The binder covers a shallow, mostly nonpolar patch of exposed β-strands on the target, flanked by a loop on one side and an acidic helix on the other. The target is the bacterial FeMo cofactor biosynthesis protein NifB, which helps build the metal cofactor of nitrogenase. The binder is a nanobody, a single antibody domain with three variable loops (CDR1 to CDR3) on a conserved framework.

Target sequence: MKVAFATQDLRRVDAHFGWAKNIAIYDVAPSGHVFLKAVEFEGDLKEDGDDDKLAPKIEAIKDCAILYVAAIGGAGAARVVANNIHPIKVNKPENILALLEKLERVLKGTPPPWLRKALAKDQRRTFEFDE

Starting binder sequence: QVQLQESGGGLVQAGGSLRLSCAASGSFSSIYQMGWYRQAPGKQRELLASIYNGKYTSYADSVKDRFTISRDNAKNTVYLQINSLKPEDTAVYYCNSAVKLRSGTYDGYWGQGTQVTVSS

Backbone model:
């Protein structure tokens, strides 16, 4: 599954979604992770009267199942969820590699319901809706 | 535009060692990450080790004590030292790298792989 990270330095989840300089994207499986890409965003930090400053970030992550952020506003969160992306807010800066390793361990075991739903996003039909 | 060339594979006895190399060449502005993967017949490709910004390393638990990743920044070359080899280490070993060509995007590139065969 594809997982996105809002990051200033490509190493930690330390950015508000709206002002993140970078979004790093990895593919994650029980067998490990693969770096897919990192997209850099400039000029997003401000006040230009642009009417949709989040659209480029939403487009960059539209095929991701999970988004890790340090913070996200209500409008941003609603758009992320509307694209079937599960946002996760970290309480303090976390290493992206540490989060990837945690996800790998969870995927080797029994994933929680929210993660099973995120895994179903990309492909298989949702063979269940709630079980 | 970017090519990754693996070398150093081959046939080796159990208990032996190999040093794999992967050189990045072509037209690019920077390399964020280089890493090593392997795929045995009938198995999924697995991550072994990565090095980020030429400094920060990560290892799969299964190889942490036997494998060492390193990088020569001047040559844009990453190495994987693989020690105490076992028959189950037999696989094709792949290099992967996150490379920024020109604009604000890093993309992933793969080499063609190098075969490692460990005889018992």
């Amino acid at each position: 599954m594809k997982v996105a990270f809002a990051t200033q330095d490509l190493r930690r989840v330390d950015a508000h979604f709206g002002w993140a300089k970078n979004i790093a994207i990895y593919d994650v499986a029980p067998s490990g992770h693969v770096f897919l890409k990192a997209v850099e965003f400039e000029g997003d930090l401000k006040e230009d009267g642009d009417d949709d400053k989040l659209a480029p970030k939403i487009e960059a992550i539209k095929d991701c199942a999970i988004l890790y952020v340090a913070a996200i506003g209500g409008a941003g969160a609603a758009r992320v969820v509307a694209n079937n992306i599960h946002p996760i807010k970290v309480n303090k800066p976390e290493n992206i590699l540490a989060l990837l390793e945690k996800l790998e361990r969870v995927l080797k075991g029994t994933p929680p319901p929210w993660l099973r739903k995120a895994l179903a996003k990309d492909q298989r039909r949702t063979f269940e809706f709630d079980e | 535009q970017v090519q990754l060339q693996e070398s150093g594979g081959g046939l080796v006895q159990a208990g032996g060692s190999l040093r794999l190399s992967c050189a990045a060449s072509g037209s690019f502005s920077s390399i964020y990450q280089m890493g090593w993967y392997r795929q045995a017949p009938g198995k999924q490709r697995e991550l072994l080790a990565s090095i980020y910004n030429g400094k920060y390393t990560s290892y799969a638990d299964s190889v942490k004590d036997r494998f060492t990743i390193s990088r020569d920044n001047a040559k844009n070359t990453v190495y994987l030292q693989i020690n105490s080899l076992k028959p189950e280490d037999t696989a094709v070993y792949y290099c992967n790298s996150a490379v920024k060509l020109r604009s604000g995007t890093y993309d992933g590139y793969w080499g063609q792989g190098t075969q490692v065969t460990v005889s018992s």

Residues are numbered sequentially along each chain, not by an antibody scheme. On the target, the strands contribute Tyr26, His33 to Ala38 and Glu40, the loops Asp9 to Arg11 and Ser31, and the helix Leu97, Glu101 and Glu104. In the starting model, binder Tyr32 (CDR1) and Tyr106 (CDR3) rest against target Leu10 and Phe35, while binder Gly104 and Gly108 pair with the target strand through their backbones. Binder Lys100 forms a salt bridge with target Glu40, and framework residues Tyr37, Leu47 and Trp110 cover target His33 and Val34. All structures here are computed, and each effect is inferred by comparing how a structure prediction model scores the interfaces, not by measuring binding.

### First variant: Tyr32→Leu/Lys100→Leu/Asp107→Phe

The side chain of Tyr32 hydrogen-bonds to the backbone of target Leu10 and covers Leu10 and Phe35, Lys100 pairs with target Glu40, and Asp107 (CDR3) only grazes target Leu36 and Lys37. In the Tyr32→Leu/Lys100→Leu/Asp107→Phe variant, recognition of the target is predicted to be poorer, and the starting design remains the incumbent. The model does not place the new side chains reliably. Leucine offers neither a hydrogen bond nor a charge, which may contribute, but the three swaps cannot be separated.

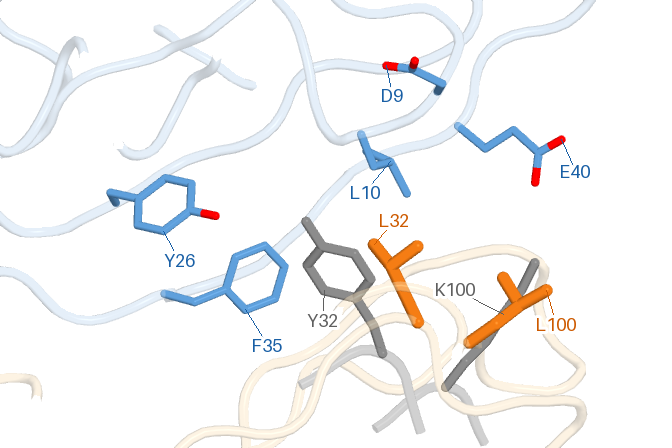
Close-up of the Tyr32→Leu and Lys100→Leu swaps (old side chains gray, new ones orange) with target residues Asp9, Leu10, Tyr26, Phe35 and Glu40 in blue. These views use one predicted model apiece and draw its polar contacts as dashes; the text follows the consensus of the predictions, so the two can differ.

### Second variant: Asn53→Phe

A single swap in CDR2 replaces Asn53, which has no steady contact with the target. Asn53→Phe and binding to the target: the predicted direction is upward, by a large margin. The variant becomes the incumbent. Phe53 shows no steady contact in this model either, so the contacts do not explain the gain, although the swap is the only change made.

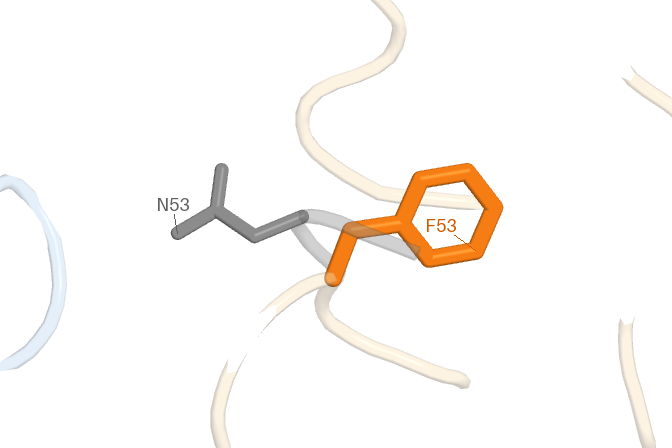
Close-up of the Asn53→Phe swap, with no target residue near enough to be drawn.

### Third variant: Gly104→Ile

Gly104, in CDR3, lies beside target Glu40 and makes only marginal contact with it in the incumbent. Bearing the Gly104→Ile substitution, the binder is predicted to bind the target less strongly, and the swap is not kept. This happens despite apparent gains: Ile104 leans on Glu40 and pairs with it backbone to backbone, binder Tyr56 covers target Arg11, and binder Lys100 regains its salt bridge with Glu40. One possible reason is that a bulky side chain fits poorly here.

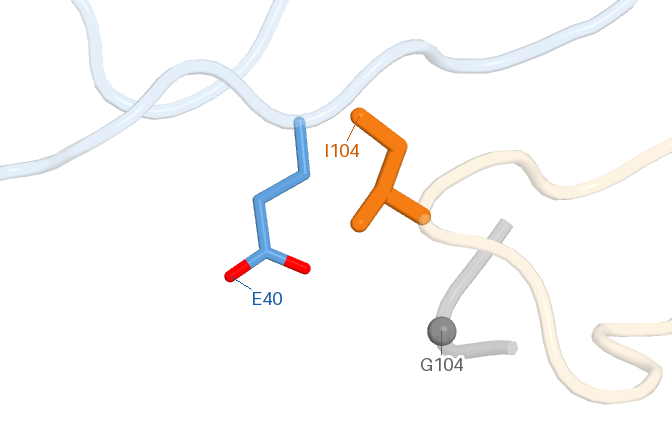
Close-up of the Gly104→Ile swap beside target Glu40.

### Fourth variant: Ser58→Asp

Ser58, in CDR2, hydrogen-bonds to target Glu101 on the acidic helix. In the Ser58→Asp variant, recognition of the target is predicted to be poorer, so Ser58 stays. Asp58 sits close to Glu101, and the whole pose shifts. Binder Leu47 loses its contact with target Gly32, even as Tyr56 reaches Arg11 and Lys100 pairs with Glu40. Repulsion between two negative charges is the likely cause.

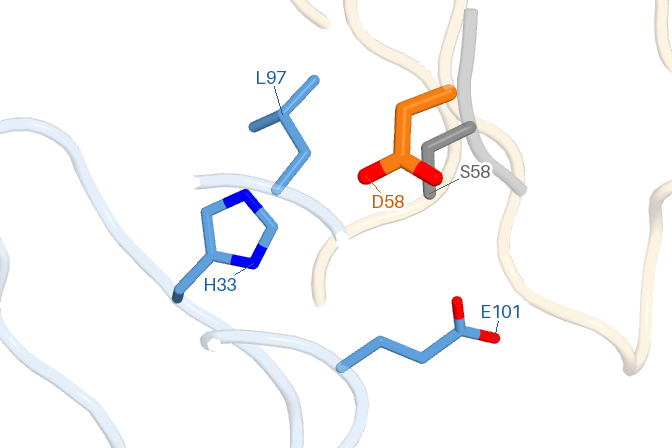
Close-up of the Ser58→Asp swap with target residues His33, Leu97 and Glu101.

### Fifth variant: Tyr56→Asn/Ala98→Met/Gly104→Asp

In the incumbent, Tyr56 (CDR2) has no steady partner, Ala98 (CDR3) sits against target Phe35, and Gly104 lies at the edge of target Glu40. Tyr56→Asn/Ala98→Met/Gly104→Asp and binding to the target: the predicted direction is downward, and steeply so. The incumbent stands. None of the three new residues is placed with confidence. An aspartate near Glu40 would again set like charges together, but its share of the loss cannot be isolated.

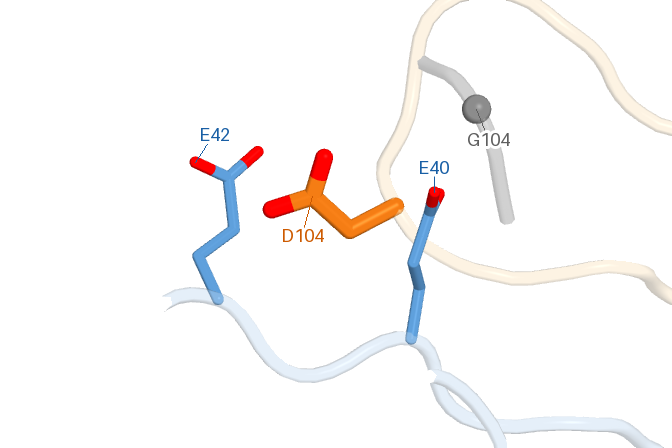
Close-up of the Gly104→Asp swap with target residues Glu40 and Glu42.

### Sixth variant: Tyr32→Trp/Gln33→Phe/Asp107→Phe

Tyr32 holds the backbone of target Leu10 and covers Leu10 and Phe35, Gln33 (CDR1) also lies against Phe35, and Asp107 skims target Phe35, Leu36 and Lys37. Bearing the Tyr32→Trp/Gln33→Phe/Asp107→Phe substitutions, the binder is predicted to bind the target far less strongly, and none is carried forward. The model gives no dependable position for the new rings. Crowding is a plausible reason, since all three side chains are larger than those they replace.

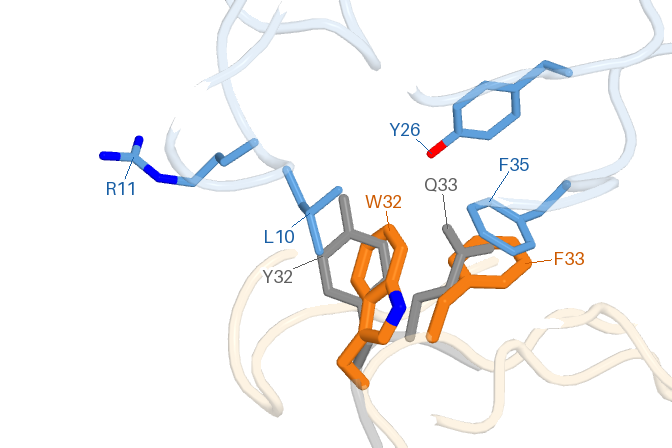
Close-up of the Tyr32→Trp and Gln33→Phe swaps with target residues Leu10, Arg11, Tyr26 and Phe35.

### Seventh variant: Ser29→Thr/Tyr106→His/Asp107→Glu

Ser29 (CDR1) has no steady contact with the target. Tyr106 covers target Leu10, Phe35 and Ala38 and pairs with Ala38 through its backbone, while Asp107 touches the neighboring strand residues only lightly. In the Ser29→Thr/Tyr106→His/Asp107→Glu variant, recognition of the target is predicted to be better, and all three swaps enter the incumbent. His106 reproduces every contact of Tyr106, Thr29 remains without a partner, and Glu107 only skims Phe35 and Leu36. Tyr32 even loses its hydrogen bond to Leu10. The contacts therefore do not explain the gain, which belongs to the three swaps together.

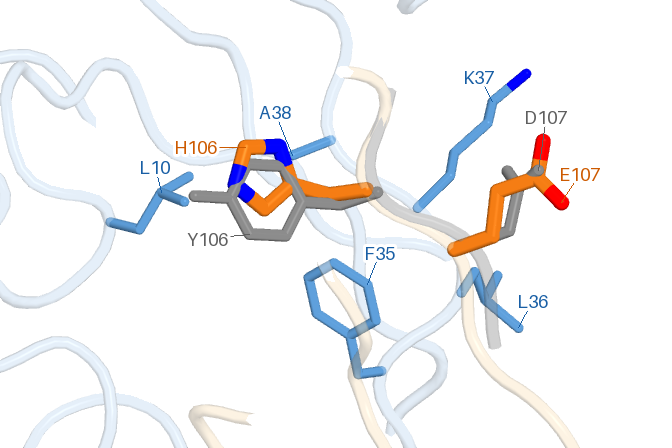
Close-up of the Tyr106→His and Asp107→Glu swaps with target residues Leu10, Phe35, Leu36, Lys37 and Ala38.

### Eighth variant: Gln33→Ile/Tyr52→Val/Ser58→His

In the new incumbent, Gln33 hydrogen-bonds to target Tyr26. Tyr52 (CDR2) hydrogen-bonds to target His33 and covers Leu97, and Ser58 touches Leu97 and hydrogen-bonds to Glu101. Gln33→Ile/Tyr52→Val/Ser58→His and binding to the target: the predicted direction is upward. The variant becomes the incumbent. Ile33 lies against Tyr26 and Phe35, and His58 covers His33, Leu97 and Glu101 while keeping a hydrogen bond to Glu101. Val52 has no steady contact, but Tyr32 now bonds to both Tyr26 and the Leu10 backbone. The larger, still polar His58 may account for part of the gain, though the swaps are not separated.

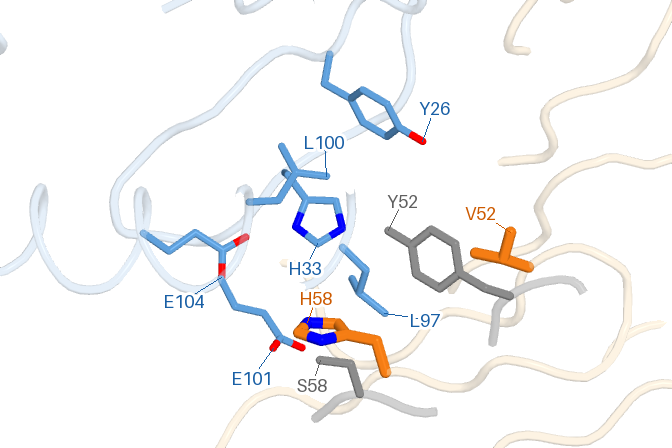
Close-up of the Ser58→His and Tyr52→Val swaps with target residues Tyr26, His33, Leu97, Leu100, Glu101 and Glu104.

### Ninth variant: Ile33→Met/Val52→Tyr/His106→Trp

Ile33 covers target Tyr26 and Phe35, Val52 has no steady partner, and His106 covers Leu10, Phe35 and Ala38. Bearing the Ile33→Met/Val52→Tyr/His106→Trp substitutions, the binder is predicted to bind the target less strongly, and the incumbent is unchanged. Trp106 keeps the contacts of His106, Tyr52 reaches Tyr26 and Leu97, and Lys100 pairs with Glu40. Met33, however, only brushes Phe35, and this thinner nonpolar contact is one possible cost.

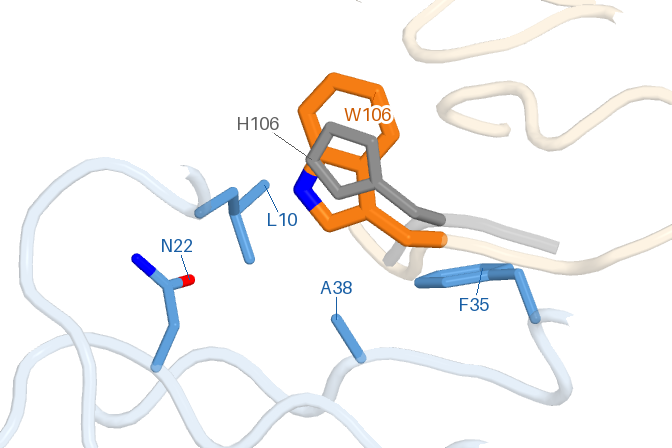
Close-up of the His106→Trp swap with target residues Leu10, Asn22, Phe35 and Ala38.

### Tenth variant: His58→Asn/Ala98→Ile/Gly104→Arg

His58 covers target His33, Leu97 and Glu101 and hydrogen-bonds to Glu101, Ala98 sits against Phe35, and Gly104 grazes Glu40. In the His58→Asn/Ala98→Ile/Gly104→Arg variant, recognition of the target is predicted to be much poorer, and all three original residues stay. The new side chains have no trustworthy placement. Added bulk at the two small CDR3 positions may be to blame, but the loss of His58 cannot be excluded.

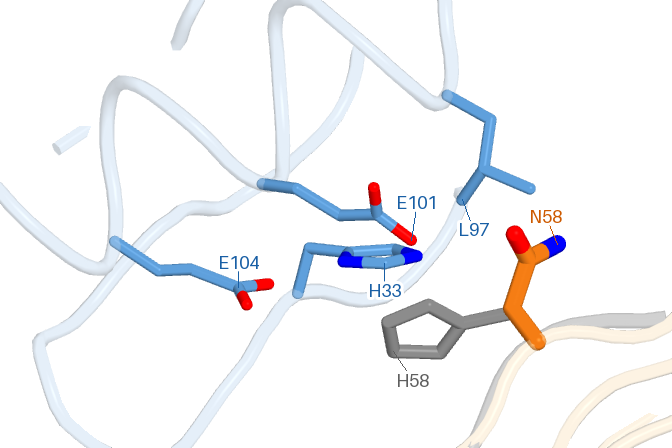
Close-up of the His58→Asn swap, with the variant laid onto the incumbent's pose and target residues His33, Leu97, Glu101 and Glu104 shown.

### Eleventh variant: Val52→Tyr/Ala98→Gly/His106→Trp

Val52 has no steady contact, Ala98 lies against target Phe35, and His106 covers Leu10, Phe35 and Ala38. Val52→Tyr/Ala98→Gly/His106→Trp and binding to the target: the predicted direction is essentially none, and the incumbent is kept. Tyr52 covers Leu97, Trp106 preserves the contacts of His106, and Lys100 gains its salt bridge with Glu40. Against this, Gly98 hardly meets Phe35 and Ile33 loses Tyr26. Gains and losses may simply offset each other.

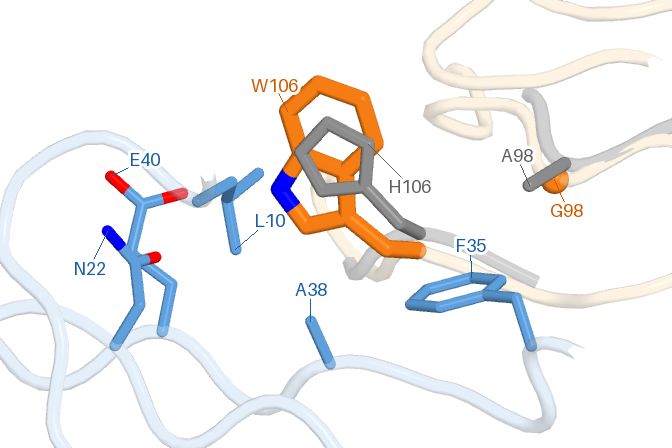
Close-up of the His106→Trp and Ala98→Gly swaps with target residues Leu10, Asn22, Phe35, Ala38 and Glu40.

### Twelfth variant: Tyr32→Met/Thr57→Val/His106→Met

Tyr32 hydrogen-bonds to target Tyr26 and to the Leu10 backbone while covering Leu10 and Phe35. Thr57 (CDR2) grazes Leu97, and His106 covers Leu10, Phe35 and Ala38. Bearing the Tyr32→Met/Thr57→Val/His106→Met substitutions, the binder is predicted to bind the target far less strongly, and the incumbent stands. The model finds no reliable arrangement for the new residues. Methionine lacks the aromatic ring found at both positions 32 and 106, a plausible but unisolated contribution.

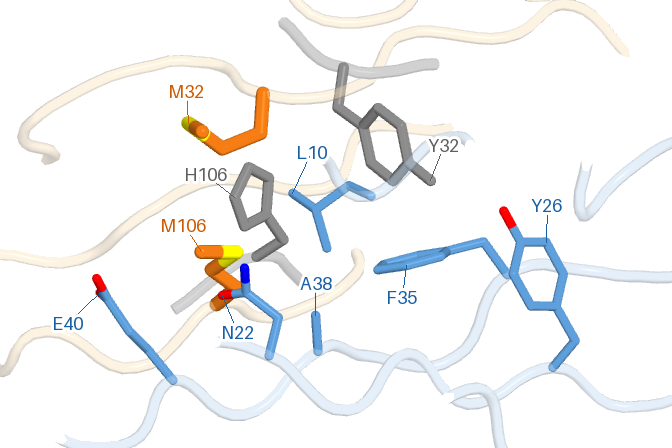
Close-up of the His106→Met and Tyr32→Met swaps with target residues Leu10, Asn22, Tyr26, Phe35, Ala38 and Glu40.

### Thirteenth variant: His58→Tyr

This single swap replaces His58, which covers target His33, Leu97 and Glu101 and hydrogen-bonds to Glu101. In the His58→Tyr variant, recognition of the target is predicted to be intact, about level with the incumbent, which is retained. Tyr58 covers the same three residues but hydrogen-bonds to Glu104 instead. Both side chains are aromatic and polar, which probably explains why they are interchangeable here.

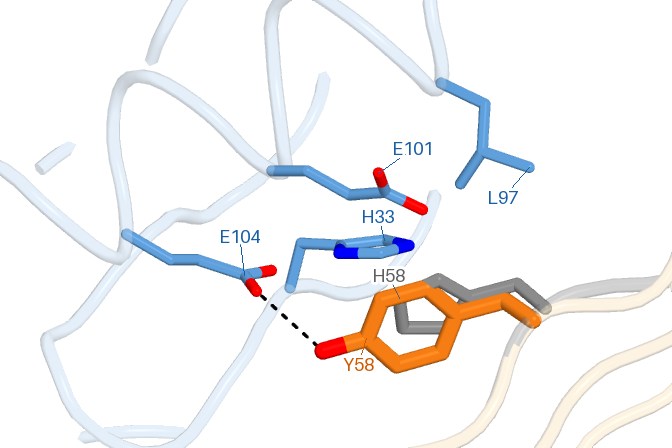
Close-up of the His58→Tyr swap with target residues His33, Leu97, Glu101 and Glu104.

### Fourteenth variant: Tyr32→Phe/His58→Trp/Gly104→Arg

Tyr32 and His58 have the contacts already described, and Gly104 touches target Glu40 only lightly. Tyr32→Phe/His58→Trp/Gly104→Arg and binding to the target: the predicted direction is sharply downward, and the incumbent remains. Phe32 still covers Leu10 and Phe35 but loses both hydrogen bonds. Trp58 keeps Glu101 but not His33 or Leu97, while Arg104 forms salt bridges with Glu40 and Glu42. Those charge pairs do not rescue the variant; the bulk of Arg104 is one possible cost among the three swaps.

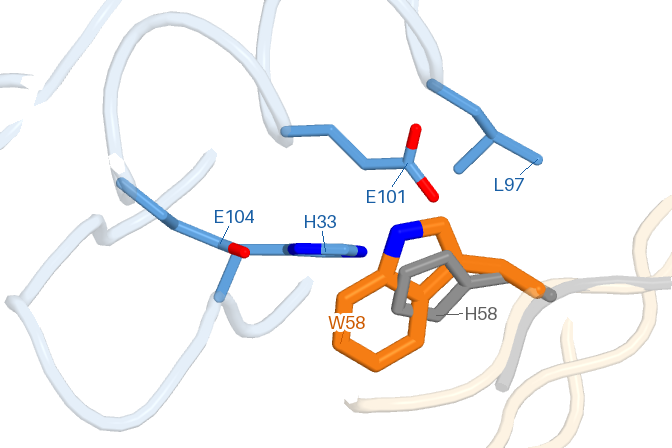
Close-up of the His58→Trp swap with target residues His33, Leu97, Glu101 and Glu104.

### Fifteenth variant: Ile33→Met/Ala98→Gly/His106→Trp

Ile33 covers target Tyr26 and Phe35, Ala98 lies against Phe35, and His106 covers Leu10, Phe35 and Ala38. Bearing the Ile33→Met/Ala98→Gly/His106→Trp substitutions, the binder is predicted to bind the target with practically unchanged strength, and the incumbent is not replaced. Met33 keeps Phe35 but not Tyr26, which Tyr32 now covers instead. Gly98 has little contact, Trp106 matches His106, and Lys100 pairs with Glu40. Small gains and losses may again cancel.

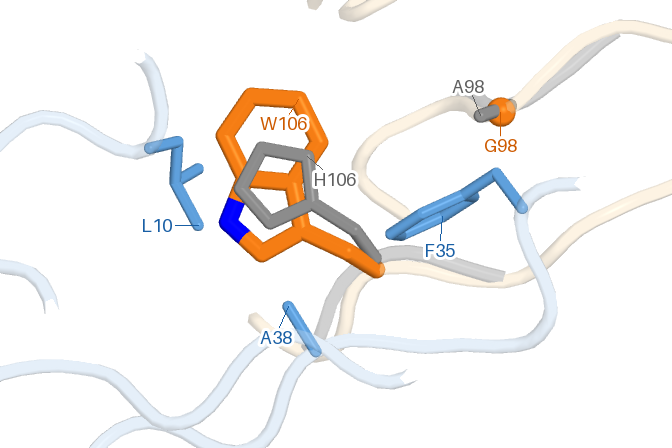
Close-up of the His106→Trp and Ala98→Gly swaps with target residues Leu10, Phe35 and Ala38.

### The best design and what the target favors

The best design is the eighth variant, which is predicted to bind far better than the starting point. It carries Ser29→Thr, Gln33→Ile, Tyr52→Val, Asn53→Phe, Ser58→His, Tyr106→His and Asp107→Glu.

Final binder sequence: QVQLQESGGGLVQAGGSLRLSCAASGSFTSIYIMGWYRQAPGKQRELLASIVFGKYTHYADSVKDRFTISRDNAKNTVYLQINSLKPEDTAVYYCNSAVKLRSGTHEGYWGQGTQVTVSS

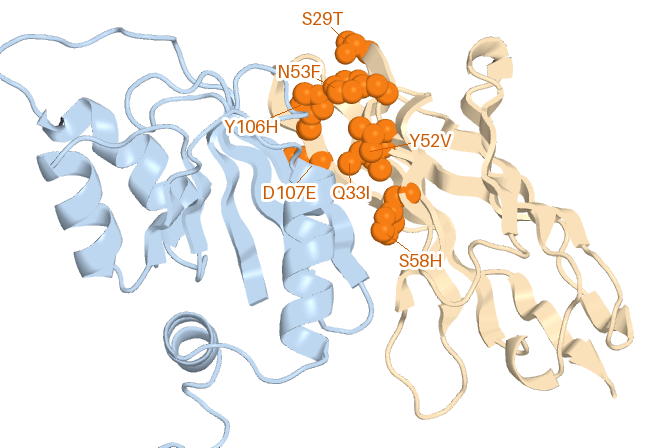
The whole final complex, with the target in pale blue, the binder in pale orange and the side chains that differ from the start as orange spheres.

The predictions favor a binder that covers the nonpolar strand patch and meets the acidic helix with polar groups that carry no negative charge. At position 32, tyrosine covers target Leu10 and Phe35 and can hydrogen-bond as well; Leu, Trp, Met and Phe all appear in losing variants, though always alongside other swaps. Its bond to Leu10 may not be essential, since the seventh variant is predicted to improve without it. Position 33 suits a nonpolar side chain such as Ile against Tyr26 and Phe35, with Met less certain. At position 106, His, Tyr and Trp all maintain the same contacts, whereas Met appears only in a losing combination.

Position 58 has the clearest chemistry. His and Tyr are predicted to serve about equally well beside Glu101 and Glu104, while Asp, tested alone in place of Ser, is unfavorable. Position 53 favors Phe over Asn, also on the evidence of a single swap; in the final model Phe53 covers Leu10 and Arg11, a contact absent when it was introduced. Position 104 is best left as glycine: Ile alone is predicted to be worse, and Asp and Arg occur only in strongly losing combinations. Position 98 seems to tolerate Ala or Gly, while the larger Met and Ile appear only in losing ones.

The backbone pairing of positions 106 and 108 with the target strand, and the framework contacts of Tyr37, Arg45, Leu47 and Trp110, are worth preserving. The salt bridge between Lys100 and Glu40 is a poor guide by itself, because it appears in variants predicted to be worse as well as in those that hold level. What to avoid, then, is negative charge facing the acidic helix, bulk at the small CDR3 positions, and the assumption that an added contact must improve the predicted binding.